# A minibinder against a putative glutaredoxin

The starting design was a 64-residue minibinder of three helices, set against a putative glutaredoxin from Metakinetoplastina.

Target sequence: MNNALDPAKAPQFLDMMLRRNKMVMVSATYCQFCTKLKMLLIELKHRFVSLEIDIIPNGREVFAEVVGRTGVHTVPQVFLNGKYFGGYDELVAMYRAGHLSAEIERG

Starting design: NEYELQMAMIYLFYAEQAIEEGESYETALSHLEEARDYLPPGNPAMEEAIREVREELEEKYGNQ

Backbone model:
Amino acid sequence: MNNALDPAKAPQFLDMMLRRNKMVMVSATYCQFCTKLKMLLIELKHRFVSLEIDIIPNGREVFAEVVGRTGVHTVPQVFLNGKYFGGYDELVAMYRAGHLSAEIERG
Amino acid sequence: NEYELQMAMIYLFYAEQAIEEGESYETALSHLEEARDYLPPGNPAMEEAIREVREELEEKYGNQ
């Protein structure tokens, strides 16, 4: 038991995660596109941390903060160096074009 | 499991907040140790994040 994350602190929690991790995926464990994208990034050997909004206590508040920043209401949402990088379609498109790893490495 | 990884993130946040708010070394270190205890193996990004916060803790409070 614990109150885990104070919902009023969701912006600060998100800020910390984005600041301390090169790549962060906002994700849900039930999301098939999230799973597919994780597997792609793992295969390409790119490090990331995922925030699972269905597991994090008060994850709805974390997701609301994410939506407020990006205007995107779906998962996955990937942030690179603290900036919104794209969702599933965008990253897969970069991959199919042969540019995904270069884009991640460029930052 | 996934719950443990997500809890590691929360305790890392608590450690950072404790440092920022000037709480005791022992309180901040306790949160950081909880983050490490929750963290499943094979997560180098989180290992690095925890290491960074540990360094900030030691720098701010000096060696204890």

No binding was measured in this study, and every structure and outcome is a prediction.

The binder's first helix lay across a nonpolar surface formed by target Leu5, Phe13, Met16, Met17, Val49 and Leu51. Binder Met9, Ile10, Leu12 and Phe13 covered this patch, while Gln6 and Tyr14 hydrogen-bonded to the target backbone. The third helix ran alongside, presenting glutamates to target Arg20 and Arg47. Each candidate was made from, and compared with, the best design up to that point, called the parent sequence.

## 1. E16D

E16D probably improved binding, according to the prediction. On the binder's first helix, Glu16 had rested against target Met16 and formed salt bridges with target Arg19 and Arg20. Aspartate kept the same partners, so the contacts alone did not explain the gain. Being one methylene shorter, it may have given up less conformational freedom in reaching the arginines. The mutation entered the parent sequence.

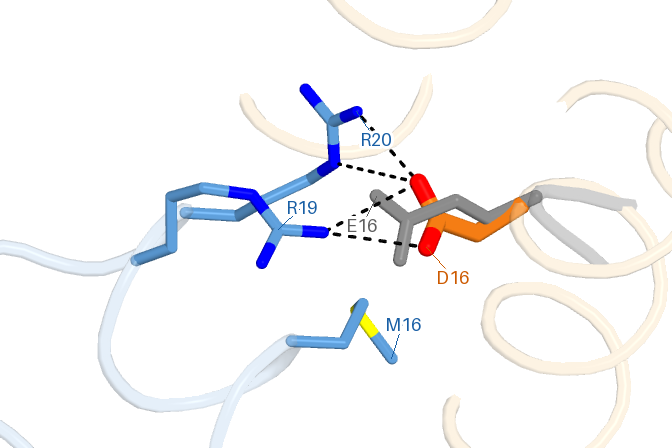
E16D, with the old side chain in gray, the new one in orange, and target Met16, Arg19 and Arg20 in blue. Only one of the repeated predictions is pictured each time, with dashes for its possible hydrogen bonds; only those that persist from model to model count as bonds in the text.

## 2. Q6L/M9L/M46L

The Q6L/M9L/M46L candidate had far lower predicted affinity than the parent sequence and was discarded. Binder Gln6 had hydrogen-bonded to the backbone of target Ser50 and Glu52. Binder Met9 had touched target Phe13, Met17 and Leu51, and Met46, on the third helix, had covered target Val49. The candidate could not be placed reliably on the target. Leucine cannot make glutamine's side-chain hydrogen bonds, a plausible liability, but any of the mutations could have contributed.

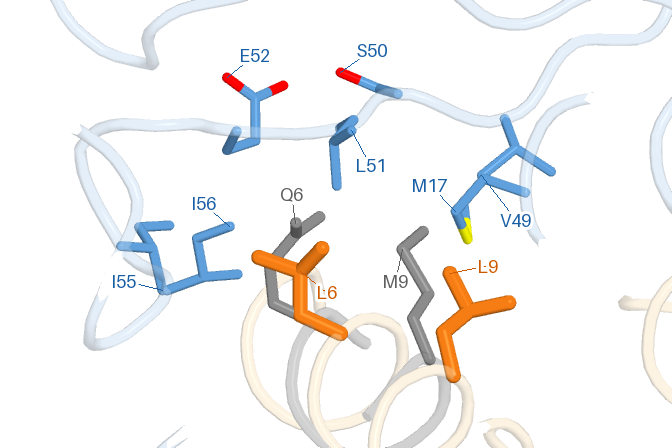
Q6L and M9L near target Met17, Val49, Ser50, Leu51 and Glu52.

## 3. M9I

Had M9I been adopted, the target would have been held about as tightly, by prediction. Isoleucine retained methionine's contacts with target Phe13, Met17 and Leu51 and also reached Val49. Elsewhere, binder Tyr14 engaged target Asn3, while binder Tyr3, Met7 and Ala45 parted from target Ile55, Pro57 and Arg47, respectively. The site apparently accepted a branched hydrophobic residue, with gains and losses roughly cancelling. The parent sequence kept Met9.

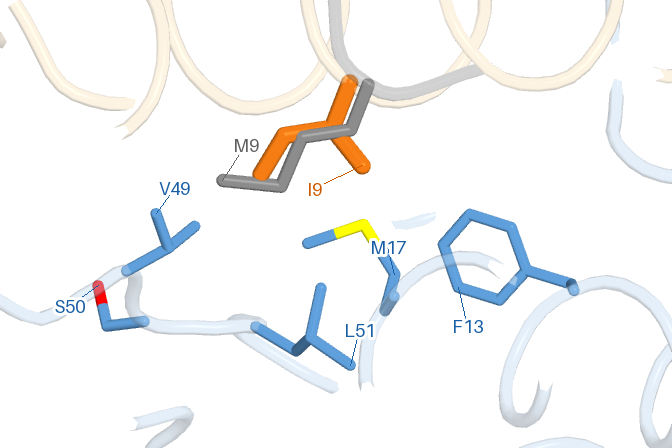
M9I among target Phe13, Met17, Val49, Ser50 and Leu51.

## 4. F13L

The F13L mutant looked like a large step backward in predicted binding. From the middle of the first helix, binder Phe13 had nestled among target Leu5, Lys9, Gln12, Phe13 and Met16. With leucine there, no dependable binding arrangement emerged. Hydrophobic character alone seemed insufficient, perhaps because the site needed the breadth and flat face of a ring. Phenylalanine stayed.

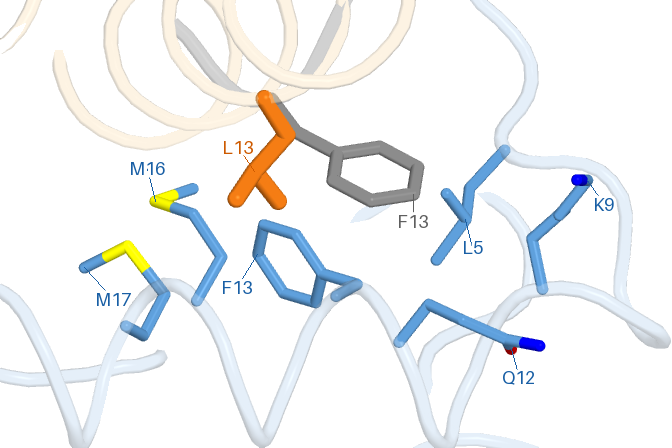
F13L, laid onto the parent sequence's pose, with target Leu5, Lys9, Gln12, Phe13 and Met16.

## 5. M46F

In the calculation, M46F probably impaired binding. Binder Met46 had lain against Val49 on a target strand, whereas phenylalanine only grazed that residue and target Asn21. A flexible methionine can follow a surface that a rigid ring cannot, which may explain why the larger side chain made poorer contact. The mutation was dropped.

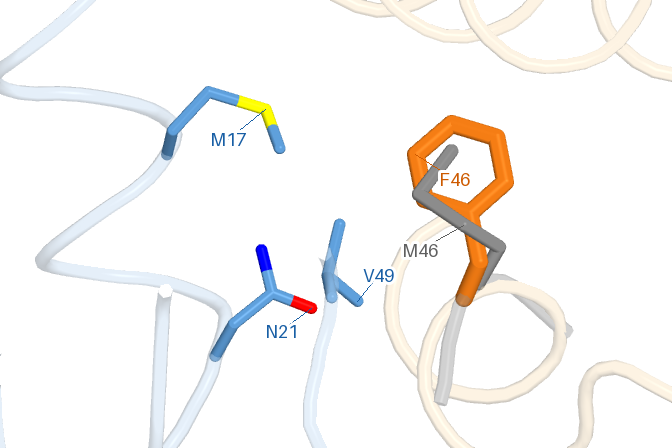
M46F beside target Met17, Asn21 and Val49.

## 6. Q6R

For Q6R, computed affinity was far below that of the parent sequence. Binder Gln6 had bonded to the backbone of target Ser50 and Glu52 while fitting against Leu51, Glu52, Ile55 and Ile56. Arginine instead bonded to the backbone of target Ile55 and leaned on Ile56 and Pro57 in the adjoining loop. Binder Glu2, Tyr3 and Met7 also lost their packing. Glutamine's amide both donates and accepts hydrogen bonds, and the longer, donor-only arginine was presumably a poor match for the strand. Gln6 was retained.

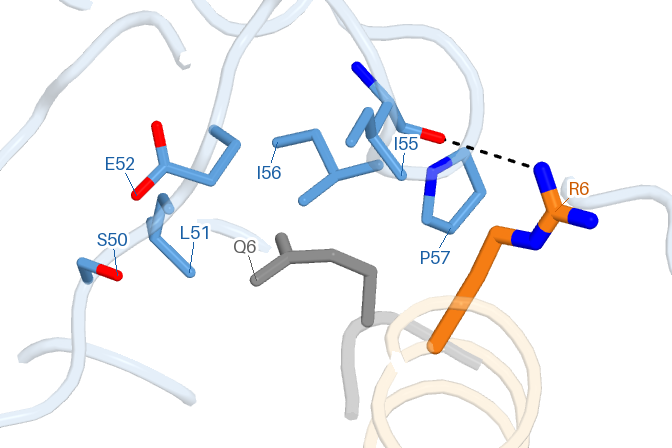
Q6R with target Ser50, Leu51, Glu52, Ile55, Ile56 and Pro57.

## 7. A45F

With A45F in place, the target was expected to be held more weakly. On the third helix, phenylalanine touched target Arg47 as alanine had, but neighboring binder Met46 lost contact with target Val49. The added bulk seemed to disturb local packing without finding a new partner, and the parent sequence stood.

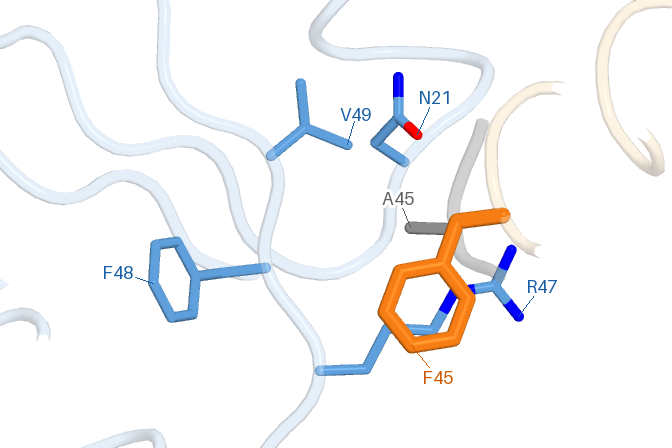
A45F near target Asn21, Arg47, Phe48 and Val49.

## 8. Y14H

The Y14H mutant looked like an improvement in modelled binding. Histidine at this first-helix position preserved tyrosine's hydrogen bond to the backbone of target Ala4. The smaller polar ring may have sat more comfortably beside the target's N-terminal loop, although the unchanged contact offered no clear explanation. Y14H joined E16D in the parent sequence.

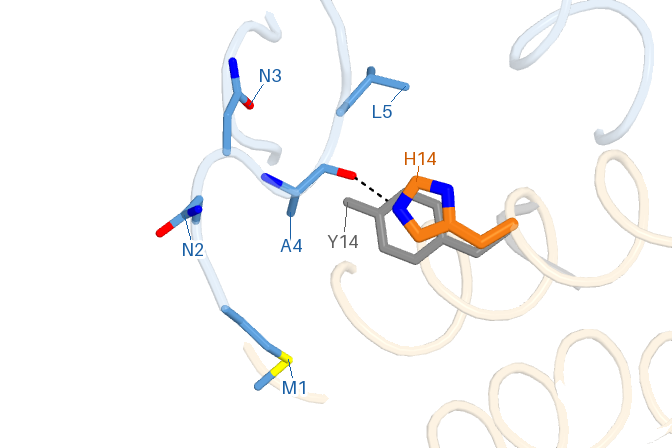
Y14H beside target residues Met1 through Leu5.

## 9. Y11A

Y11A probably made no difference to predicted binding. Although it lay on the first helix, binder Tyr11 had no persistent contact with the target in the parent sequence, and alanine made none either. Removing the ring therefore appeared to cost little, but the mutation was not carried forward.

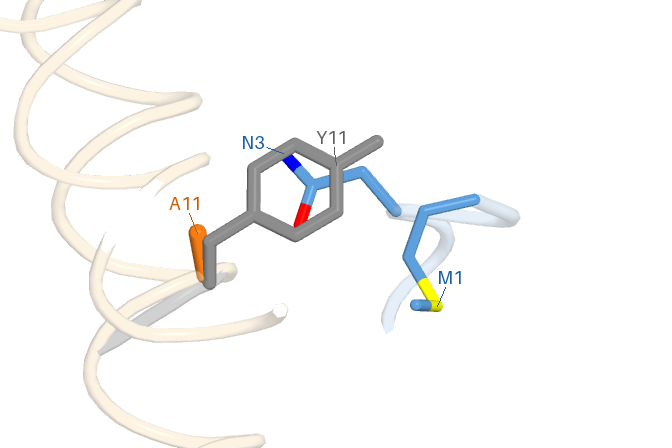
Y11A with target Met1 and Asn3.

## 10. F13M/E34Y/E48Y

The F13M/E34Y/E48Y candidate showed much lower computed affinity than the parent sequence and was rejected. It gave up the ring of binder Phe13 and the salt bridge between binder Glu48 and target Arg47. Binder Glu34, on the second helix, had no lasting target contact. The new complex was too uncertain to interpret. Loss of the ring was a reasonable suspect in light of F13L, although this candidate did not isolate it.

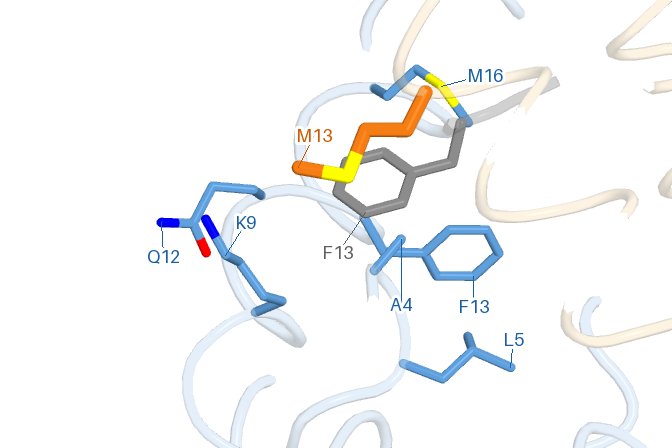
F13M among target Ala4, Leu5, Lys9, Gln12, Phe13 and Met16.

## 11. I10V/A45D/A49N

With I10V/A45D/A49N, the target was predicted to be held more tightly. Binder Ile10 had touched target Ala4, Leu5 and Phe13, of which valine kept only Leu5. On the third helix, Asp45 replaced alanine's simple contact with target Arg47 by a salt bridge and also lay against target Val49. Binder Ala49 had scarcely reached target Arg20 and Asn21, whereas asparagine rested on the former and hydrogen-bonded to the latter.

Meanwhile, binder Met46 and Glu48 let go of target Val49 and Arg47, so Asp45 in effect took over their partners. Better polar pairing may have outweighed the lost packing, but the individual contributions could not be separated. All three mutations passed into the parent sequence.

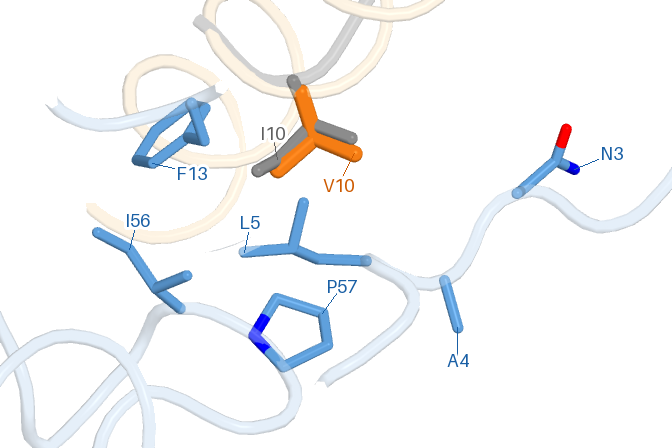
I10V near target Asn3, Ala4, Leu5, Phe13, Ile56 and Pro57.

## 12. Y3W

The Y3W mutant looked like an even trade in predicted binding. Near the start of the first helix, tryptophan leaned on target Ile55 just as tyrosine had. The larger ring found no additional partner on this loop, and the parent sequence kept Tyr3.

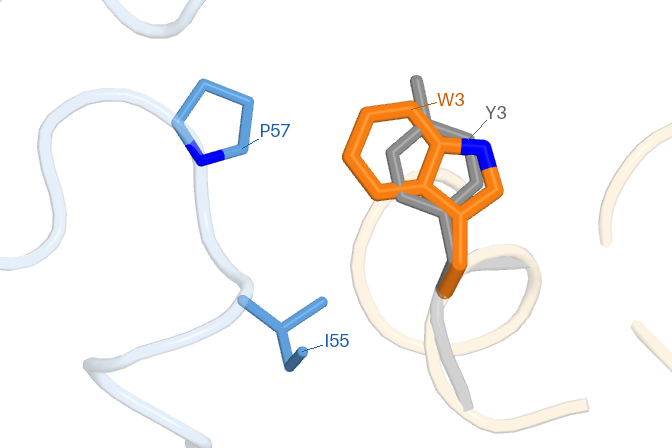
Y3W beside target Ile55 and Pro57.

## 13. Q6L/D16S/E52K

Q6L/D16S/E52K probably impaired binding, and by a wide margin in the prediction. Binder Leu6 still touched target Leu51, Glu52 and Ile56 but lacked glutamine's hydrogen bonds to the backbone. Binder Ser16 lost aspartate's hold on target Met16, Arg19 and Arg20. On the binder's third helix, Lys52 put a positive charge where glutamate had paired with target Arg20, and made no stable contact.

The binder shifted, bringing its Val10 against target Phe13, Ile56 and Pro57, while its Glu2 and Met9 lost packing. Removing several polar anchors together likely caused the decline, though their shares were unknown. The candidate was set aside.

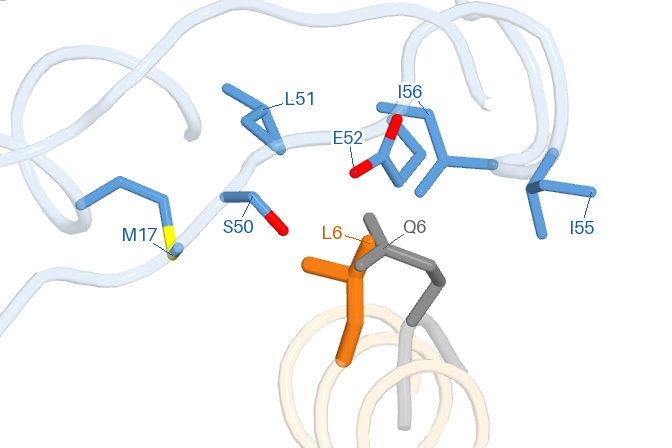
Q6L with target Met17, Ser50, Leu51, Glu52, Ile55 and Ile56.

## 14. L12R

The modelled affinity of L12R was far lower than that of the parent sequence. Leu12, on the first helix, had covered target Met16, whereas arginine lay against target Arg20. Binder Asp16 lost its salt bridge to target Arg19, and binder Met9 and Val10 left target Phe13 and Leu5. New contacts from binder Glu2 and Met9 to target Ile55 and Leu51 evidently did not compensate. Trading a nonpolar contact for a positive charge beside the target's arginines probably unsettled the helix. Leu12 remained.

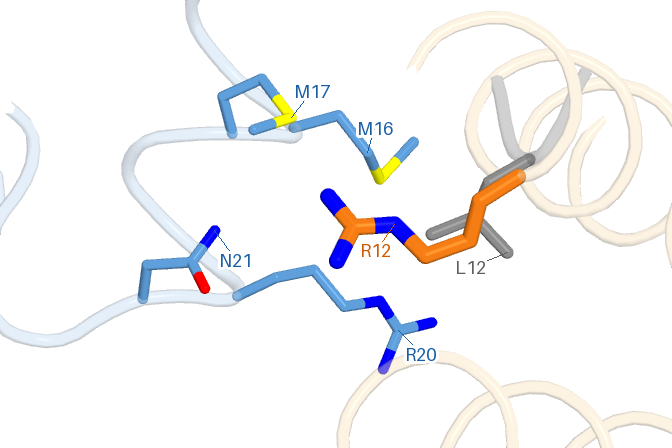
L12R near target Met16, Met17, Arg20 and Asn21.

## 15. E21K

Had E21K been adopted, the predicted grip on the target would have been about the same. Binder Glu21, at the end of the first helix, had formed a salt bridge with target Lys9. The new lysine found no steady partner, and the hydrogen bond from binder Gln17 to target Lys9 also disappeared. These peripheral interactions may have been worth little in competition with water. The parent sequence was unchanged.

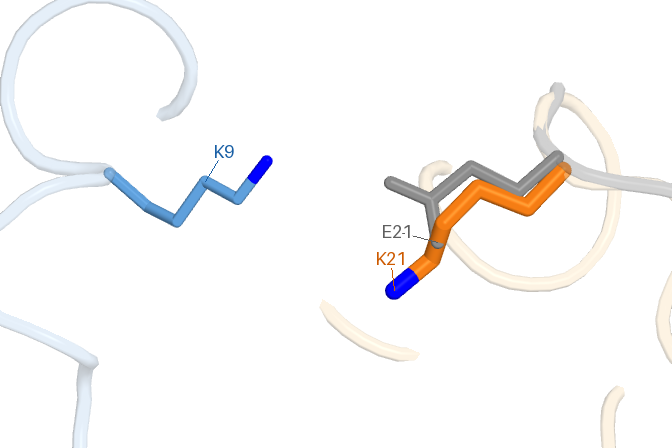
E21K beside target Lys9.

## 16. F13T

The F13T mutant looked like a major setback in computed binding. The binder's phenylalanine had spanned target Leu5, Lys9, Gln12, Phe13 and Met16, but threonine reached only target Phe13. Binder Gln17 also lost its hydrogen bond to target Lys9. As with leucine, a smaller, nonaromatic side chain apparently could not fill the site, and the mutation was rejected.

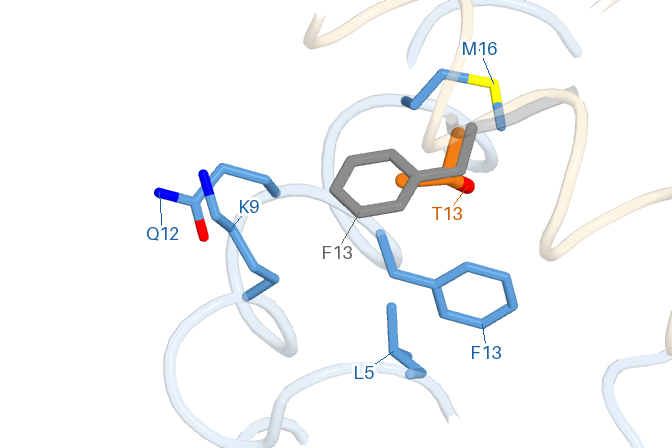
F13T among target Leu5, Lys9, Gln12, Phe13 and Met16.

## The final design and what the target wanted

The best design was candidate 11, carrying I10V/Y14H/E16D/A45D/A49N relative to the start. Its predicted binding was far better than that of the starting design, and its interface was modelled with confidence.

Final design: NEYELQMAMVYLFHADQAIEEGESYETALSHLEEARDYLPPGNPDMEENIREVREELEEKYGNQ

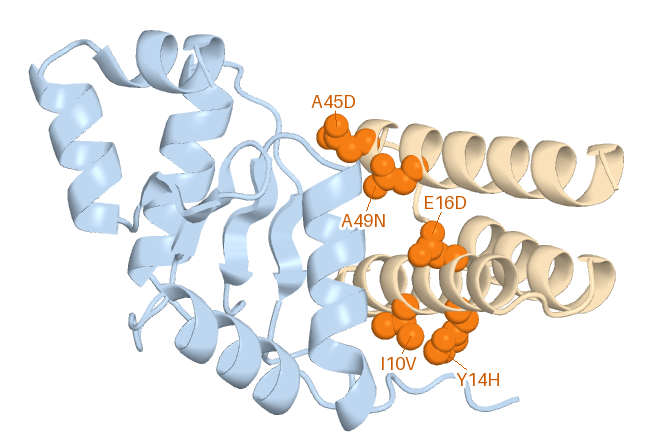
The final complex, with the target in pale blue, the binder in pale orange, and side chains that differ from the start as orange spheres.

The predictions favored a first helix anchored by an aromatic ring at binder position 13 and by glutamine at position 6, whose amide bonded to the target's strand backbone. Every candidate that replaced either fared far worse. Between them, nonpolar side chains suited the target's hydrophobic patch: methionine or isoleucine at binder position 9, valine or isoleucine at 10, and leucine at 12. Histidine was preferred to tyrosine at 14.

Around target Arg19, Arg20 and Arg47, the predictions favored acidic and polar partners. Aspartate outperformed glutamate at binder position 16. Binder Asp45 and Asn49 were favored as part of a combination with Val10, while binder Glu52 and Glu56 remained paired with target Arg20. Binder positions 3, 11 and 21 tolerated the substitutions tried. The changes to avoid, by prediction, were shrinking the binder's Phe13, replacing its Gln6 amide, putting phenylalanine at position 45 or 46, and bringing positive charge close to target Arg20.